Scientist: The target is the UPF0102 protein AN477_22195 from Alicyclobacillus, or possibly one domain of it: MNDRQLLGRAGEEFVERYLGSCLGWNIVSRNWRCAAGELDLVAIEHECLVIVEVRTRRGIETGRAVEAVDRKKLRQLYRVIPFFLAAFQSLSQLPLRLDVVALHIEHWTVQELTHVRNALILDLLYS

The starting binder is a nanobody: QVQLVESGGGLVQPGRSLRLSCAASGYTISNDEVAWYRQAPGKQRELVASITSLGLTLYADSVKGRFTISRDNGKNTVYLQMNSLKPEDTAVYYCNVYRLQYWGQGTQVTVSS

Computed backbone of the complex, before any changes:
Amino acid sequence: MNDRQLLGRAGEEFVERYLGSCLGWNIVSRNWRCAAGELDLVAIEHECLVIVEVRTRRGIETGRAVEAVDRKKLRQLYRVIPFFLAAFQSLSQLPLRLDVVALHIEHWTVQELTHVRNALILDLLYS
Amino acid sequence: QVQLVESGGGLVQPGRSLRLSCAASGYTISNDEVAWYRQAPGKQRELVASITSLGLTLYADSVKGRFTISRDNGKNTVYLQMNSLKPEDTAVYYCNVYRLQYWGQGTQVTVSS
């Protein structure tokens, strides 16, 4: 497993703790997979089902961490979400939202966390 | 039976160092996220530092550069090295293993001249 894959896994682990311990969200699943793709994290905040896309970056790059979801990723999520809801039918009635949590990491230490709530709607409005 | 035991607290003068330990028994913590929290009298519990199973760390702004979290999987223990201690670091320090939702009993750190 290469260094980028390890960092991505560590980032997802970190974000799960951020959501569960810092925000008090109920973590429903992690790294959930189906034939159509995968979901990094799924959680519940105050009766809202939240799909959480985790992004990690190293070093100082121009621009900010990617906080929006591009069209390709959106299409993948639209294909995966119905499979998830079929597997978790008790949750299918909840309002659904997409969030992005972006981590800036240097020397295996998180330097900055950016949490973009409801990232799906922003992309849909401007695509 | 799962237990978490924090140790290493004490009374120290400003500028000195302490090393806290969180030792687990009945559960292998090497595959889990562990965090140190602290709670001062009259204040809410706050995150001090965390370490994921793969070694990714986070520090509160107030302790960056002074505290270091580490793990020794062979001893099933997580440490918090606290250097350059200040009076505002006075608190009860707790370790938490995320997936167990277990808290230790806490260890008192008092920094006073």

Where do they meet?

Colleague: At a site combining a helical stretch of the target, from Leu6 to Ser21, with strand residues including Ile105, Thr109 and Val110, and the loop residue Trp108. Numbering runs sequentially along each chain and follows no antibody scheme. Both the structures and the effects on binding come from a computer model, with nothing measured.

Scientist: What does p.Glu33Ser do in the nanobody's CDR1?

Colleague: Predicted affinity increases greatly. Glu33 rests against the target's Glu13 and Arg17 and hydrogen-bonds to the backbone of its Phe14, but this puts a negative charge beside Glu13. Ser33 trades those contacts for hydrogen bonds to Glu13 through both backbone and side chain. Relief of the charge repulsion is the likely benefit. This candidate becomes the parent sequence, against which new substitutions are compared.

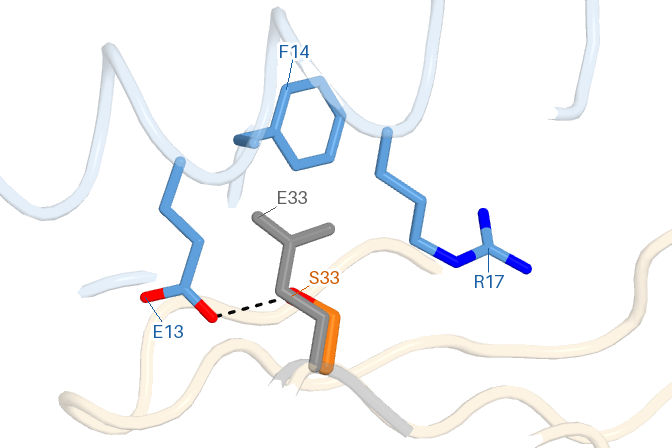
The p.Glu33Ser substitution, with the old side chain in gray, the new one in orange, and target residues Glu13, Phe14 and Arg17 in blue. These views use one predicted model apiece and draw its polar contacts as dashes; the text follows the consensus of the predictions, so the two can differ.

Scientist: And p.Thr28Asp, in the same loop?

Colleague: Predicted affinity is essentially unchanged. Neither threonine nor aspartate makes lasting contact with the target, so the added charge seems to have nothing to act on. The parent sequence keeps Thr28.

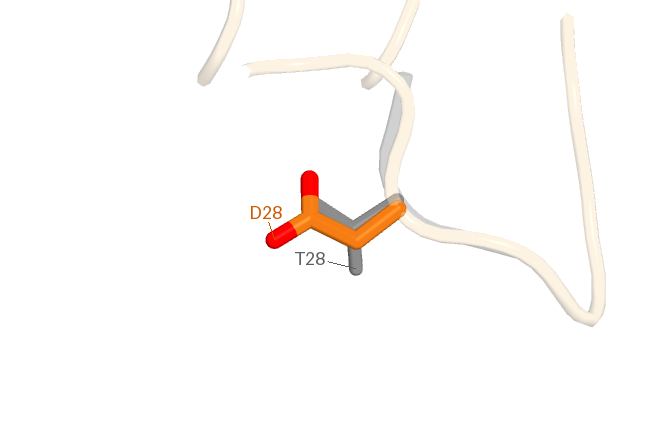
The p.Thr28Asp substitution, with no target residue near enough to be drawn.

Scientist: How does p.Tyr98Phe fare in CDR3?

Colleague: It increases predicted affinity. Both rings lie against the target's Glu16, Arg17, Gly20 and Ser21, and removing the hydroxyl costs a hydrogen bond to the Glu16 backbone. That bond appears dispensable, though the contacts don't explain the gain. Phe98 is carried forward.

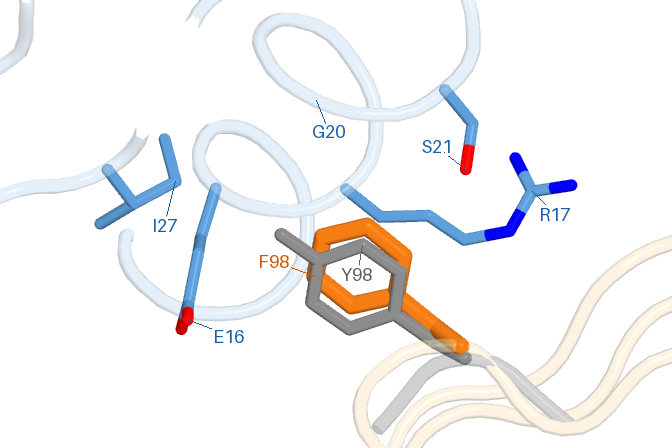
The p.Tyr98Phe substitution beside target residues Glu16, Arg17, Gly20, Ser21 and Ile27.

Scientist: What about the pair p.Asp32Ser + p.Leu58Phe?

Colleague: Predicted affinity increases, and both enter the parent sequence. In CDR1, residue 32 only grazes the target's Glu13 before and after, but serine removes a negative charge from its vicinity. In CDR2, Phe58 covers the target's Phe14 and Val110 as leucine does, offering a broader nonpolar face. The binder's Arg99 also no longer sits close to the like-charged target Arg30. Either substitution could be responsible, since they arrive together.

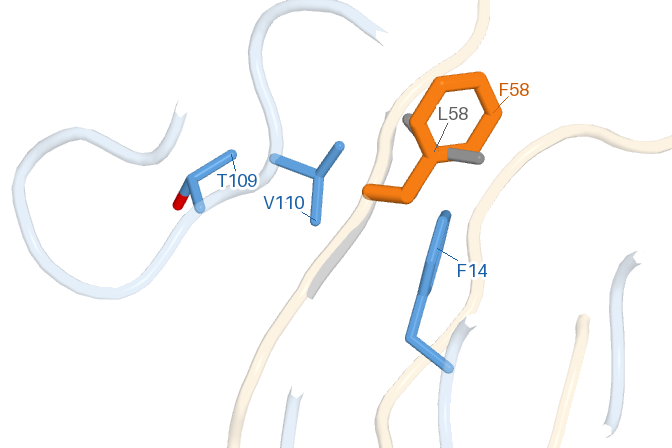
The p.Leu58Phe substitution with target residues Phe14, Thr109 and Val110.

Scientist: What happens with p.Gly55Leu in CDR2?

Colleague: There is no appreciable change in predicted affinity. Gly55 just brushes the target's Trp108, whereas Leu55 forms a hydrogen bond to it. That bond uses the binder's backbone, and the new side chain finds no packing partner, which may be why it adds nothing. Gly55 stays.

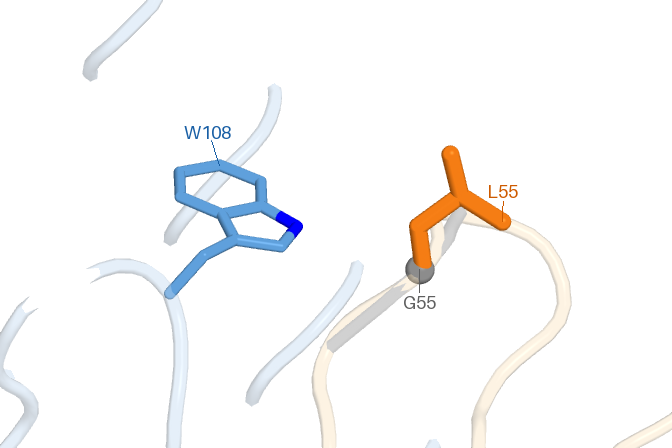
The p.Gly55Leu substitution next to target Trp108.

Scientist: Back in CDR3, what comes of p.Arg99Met?

Colleague: Predicted affinity decreases sharply. Arg99 forms a salt bridge with the target's Glu16, while methionine, long but uncharged, has no stable contact at all. The hydrogen bond from the binder's framework Tyr37 to target Arg17 also disappears. The charge pair probably secures this side of the interface, and Arg99 is retained.

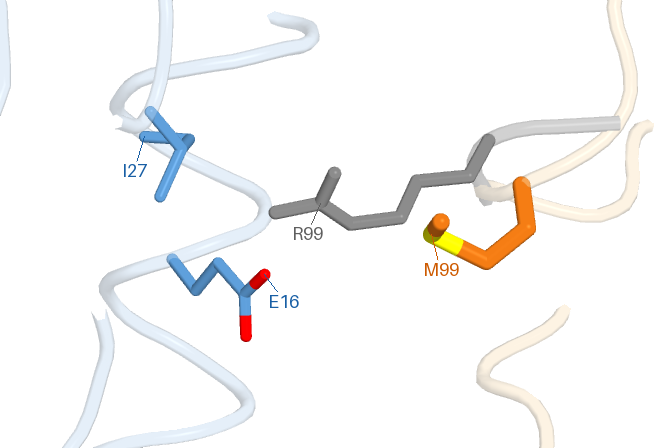
The p.Arg99Met substitution near target residues Glu16 and Ile27.

Scientist: How about p.Phe58Met + p.Phe98Asn?

Colleague: Together they decrease predicted affinity, so both phenylalanines remain. Met58 still meets the target's Phe14 and Val110. The smaller, polar Asn98 keeps only Arg17, losing the ring's contact with target Glu16 and Gly20. The binder's Ser33 also rearranges, giving up its side-chain hydrogen bond to target Glu13 and bonding to Arg17. Reduced coverage at position 98 is a plausible cause, but the pair doesn't separate the two effects.

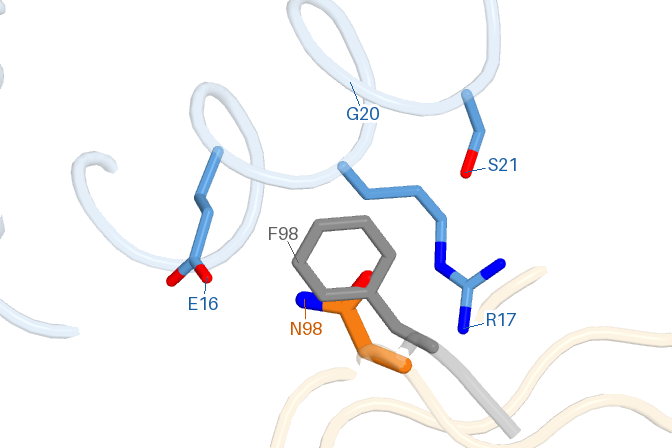
The p.Phe98Asn substitution with target residues Glu16, Arg17, Gly20 and Ser21.

Scientist: What is the effect of p.Leu56Val in CDR2?

Colleague: A large decrease in predicted affinity. Leu56 nestles among the target's Ala10, Phe14, Ile105, Trp108, Thr109 and Val110, a mostly nonpolar pocket between helix and strand. Valine is a carbon shorter and reaches only Ala10 and Trp108, which suggests it leaves the pocket underfilled. The binder's Arg99 also moves back near target Arg30. The parent sequence keeps its leucine.

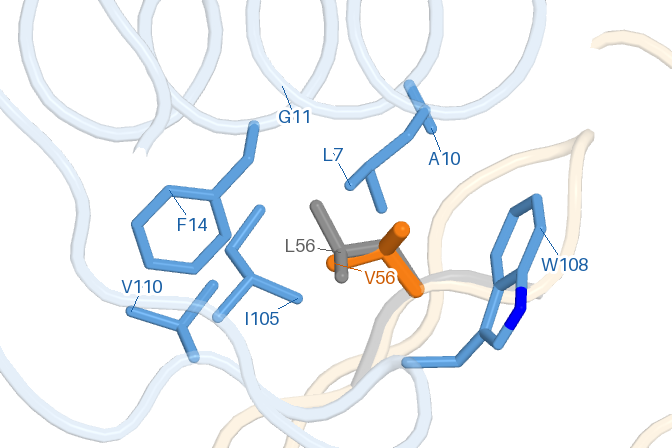
The p.Leu56Val substitution among target residues including Ala10, Phe14, Ile105, Trp108 and Val110.

Scientist: And if p.Phe98Tyr restores the original residue?

Colleague: Predicted affinity stays about level. Tyr98 lies on the target's Glu16 and Arg17, gaining a hydrogen bond to Glu16 and losing contact with Gly20. Phenylalanine's earlier advantage doesn't show in this parent sequence, so it would be unsafe to conclude that the site rejects a hydroxyl. Phe98 stays.

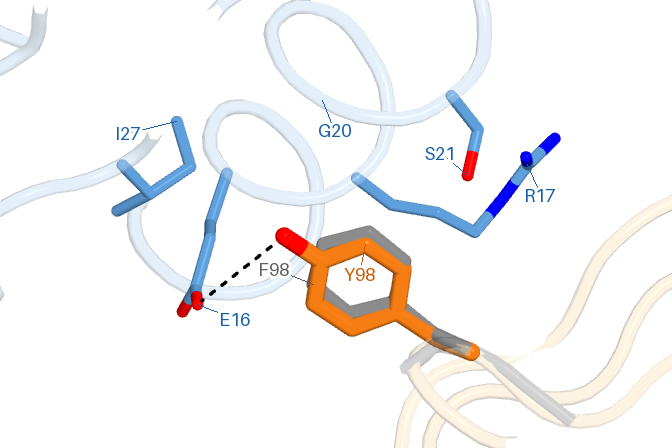
The p.Phe98Tyr substitution beside target residues Glu16, Arg17, Gly20, Ser21 and Ile27.

Scientist: What does p.Tyr59Phe do?

Colleague: It leaves predicted affinity much as it is. Either ring at this CDR2 position leans on the target's Thr109, and the tyrosine hydroxyl has no bond to the target to lose. The substitution is not adopted.

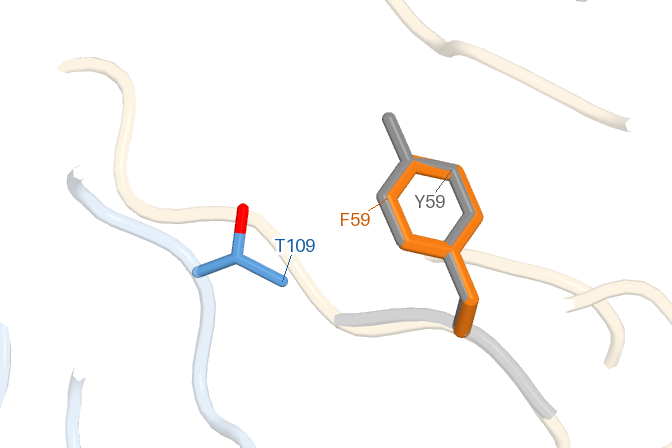
The p.Tyr59Phe substitution next to target Thr109.

Scientist: And p.Thr52Gly, also in CDR2?

Colleague: Predicted affinity holds steady. Thr52 sits against the target's Glu13 and Phe14, whereas glycine hardly reaches Glu13. The binder's Ser33 loses its hydrogen bonds to Glu13, while its Leu54 gains a backbone hydrogen bond to target Trp108. These shifts may offset each other. They also hint that Ser33 helps more by replacing an acid than through its own bonds. Thr52 remains.

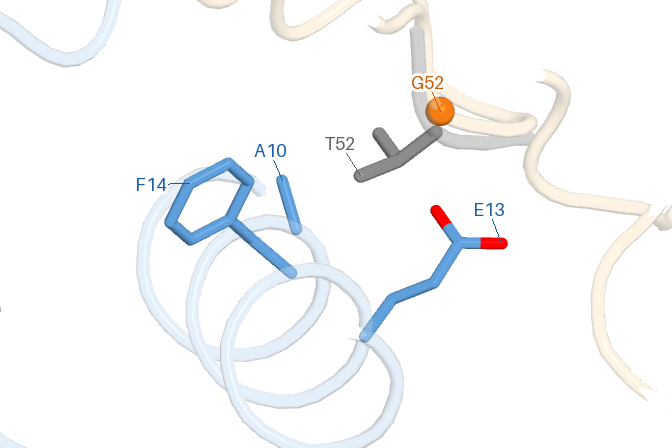
The p.Thr52Gly substitution with target residues Ala10, Glu13 and Phe14.

Scientist: How does p.Leu56Ile compare with the parent sequence?

Colleague: Predicted affinity decreases steeply, and the candidate is dropped. Isoleucine keeps the target's Ala10, Ile105 and Trp108 but loses Phe14, Thr109 and Val110. It is as large and about as hydrophobic as leucine, yet like valine it branches right beside the backbone. The pocket therefore seems to select for shape, with leucine's more distant fork reaching surfaces that the other two miss.

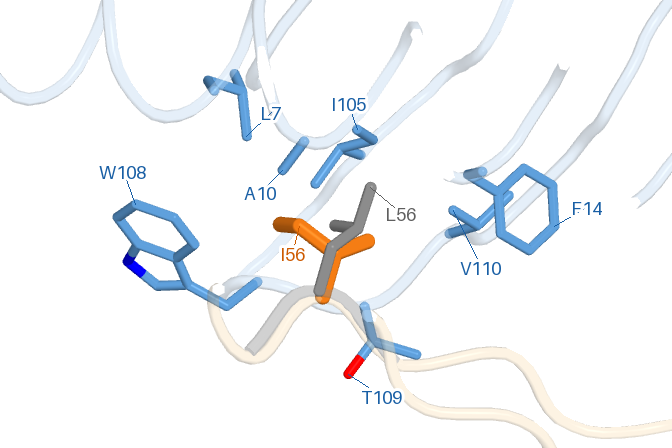
The p.Leu56Ile substitution among target residues including Ala10, Phe14, Ile105, Trp108, Thr109 and Val110.

Scientist: What about p.Ser32Arg in CDR1?

Colleague: No real difference in predicted affinity. Arginine could in principle pair with the target's Glu13, but like serine it only skims that residue and forms no salt bridge. Elsewhere, the binder's Arg99 picks up contact with target Ile27, without evident benefit. Ser32 is kept.

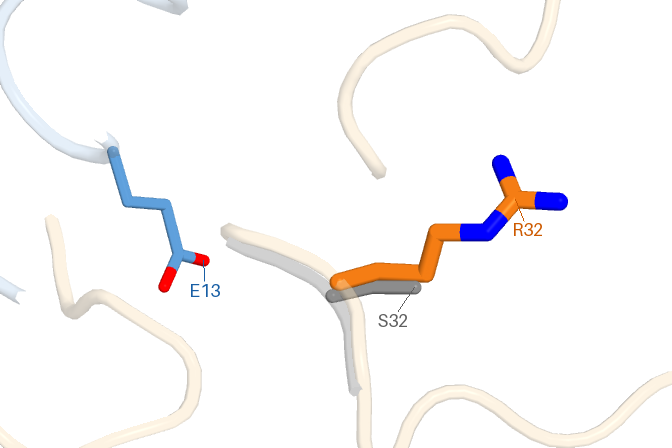
The p.Ser32Arg substitution near target Glu13.

Scientist: What happens with p.Ser53Asp + p.Leu56Glu?

Colleague: Predicted affinity decreases greatly, and neither is kept. The model cannot place this candidate on the target with confidence, so its contacts are unknown. In the parent sequence, Ser53 hydrogen-bonds to target Glu13 through backbone and side chain, and Leu56 fills the nonpolar pocket. In that arrangement, Asp53 would face a like charge and Glu56 would bury a charge in hydrophobic surroundings. Either could be costly, but their shares can't be separated.

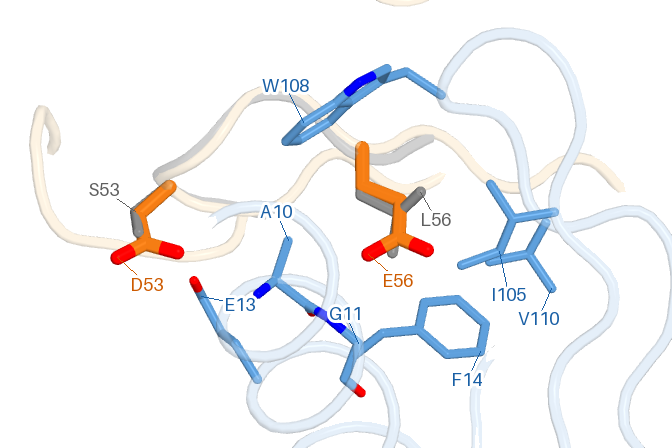
The p.Ser53Asp + p.Leu56Glu candidate laid onto the parent sequence's pose, with target residues including Ala10, Glu13, Phe14, Ile105, Trp108 and Val110.

Scientist: What does p.Phe98Trp give?

Colleague: About the same predicted affinity. Tryptophan preserves the packing on the target's Glu16, Arg17 and Gly20, extends it to Ser21 and adds a hydrogen bond to Glu16. This stretch of helix appears to accept any of the aromatic side chains tried, without rewarding extra size. Phe98 remains in place.

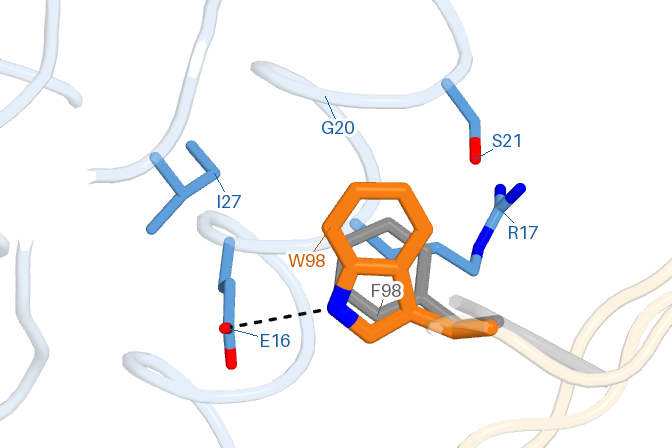
The p.Phe98Trp substitution beside target residues Glu16, Arg17, Gly20, Ser21 and Ile27.

Scientist: And p.Thr57Gly in CDR2?

Colleague: Predicted affinity scarcely moves. The Thr57 side chain hydrogen-bonds to the target's Thr109 and to the backbone of its Trp108, and glycine gives up both bonds. However, the backbone-to-backbone hydrogen bonds with target Trp108 and Val110 survive, and the binder's Ser50 gains contact with target Arg17. The main-chain pairing may matter more than the hydroxyl here. Thr57 stays.

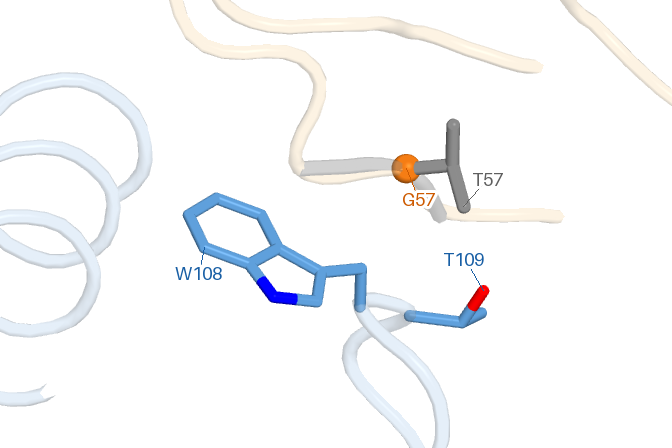
The p.Thr57Gly substitution with target residues Trp108 and Thr109.

Scientist: How does p.Ser32Arg + p.Thr57Leu turn out?

Colleague: Predicted affinity decreases, so the parent sequence stands. Arg32 has no persistent target contact. Leu57 keeps the backbone pairing but replaces threonine's side-chain hydrogen bonds with packing on target Thr109. The binder's Ser33 shifts its hydrogen bonds from target Glu13 to Arg17, and its Phe98 loses touch with target Gly20. Since Arg32 alone is neutral, suspicion falls on Leu57 or the combination. Glycine is tolerated at 57, so added bulk is a likelier cause than the missing hydroxyl.

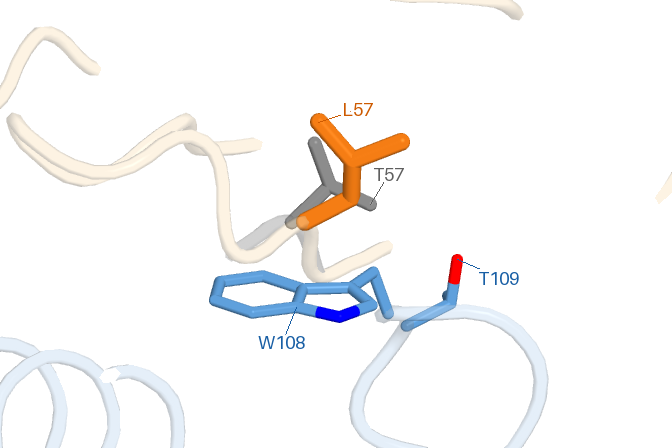
The p.Thr57Leu substitution with target residues Trp108 and Thr109.

Scientist: Which design is best overall?

Colleague: The one carrying p.Asp32Ser + p.Glu33Ser + p.Leu58Phe + p.Tyr98Phe. Its predicted affinity is far above that of the starting nanobody, and its interface is modelled with confidence. Its sequence is: QVQLVESGGGLVQPGRSLRLSCAASGYTISNSSVAWYRQAPGKQRELVASITSLGLTFYADSVKGRFTISRDNGKNTVYLQMNSLKPEDTAVYYCNVFRLQYWGQGTQVTVSS

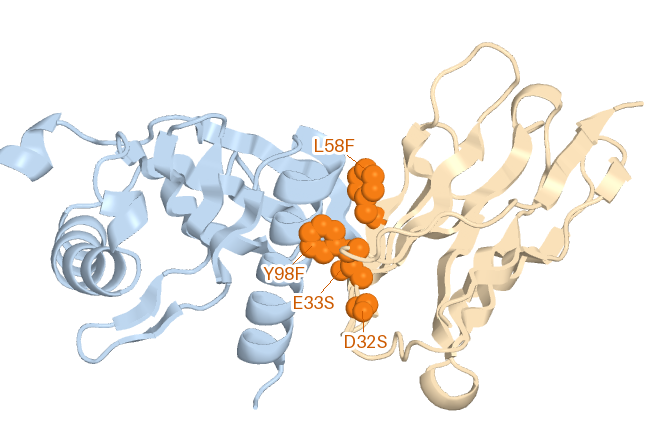
The whole final complex, with the target in pale blue, the binder in pale orange, and side chains that differ from the start as orange spheres.

Scientist: So what does this target want from a binder?

Colleague: The predictions favor leucine at binder position 56, filling the pocket around target Ala10, Phe14, Ile105, Trp108 and Val110, and arginine at 99, paired with target Glu16. Facing target Glu13, they favor small, neutral hydrogen-bonding residues, as with serine at 33 and 53. They also favor an aromatic ring at 98 along the target helix, a nonpolar side chain such as phenylalanine at 58 over target Phe14 and Val110, and backbone pairing from 57 to target Trp108 and Val110. Binder positions 28, 32, 52, 55 and 59 tolerate the single substitutions tried.

The things to avoid are an acid close to target Glu13, valine or isoleucine at 56, and loss of the positive charge at 99. On the weaker evidence of paired substitutions, the predictions also argue against a charge at 56, a small polar residue at 98 and a bulky one at 57.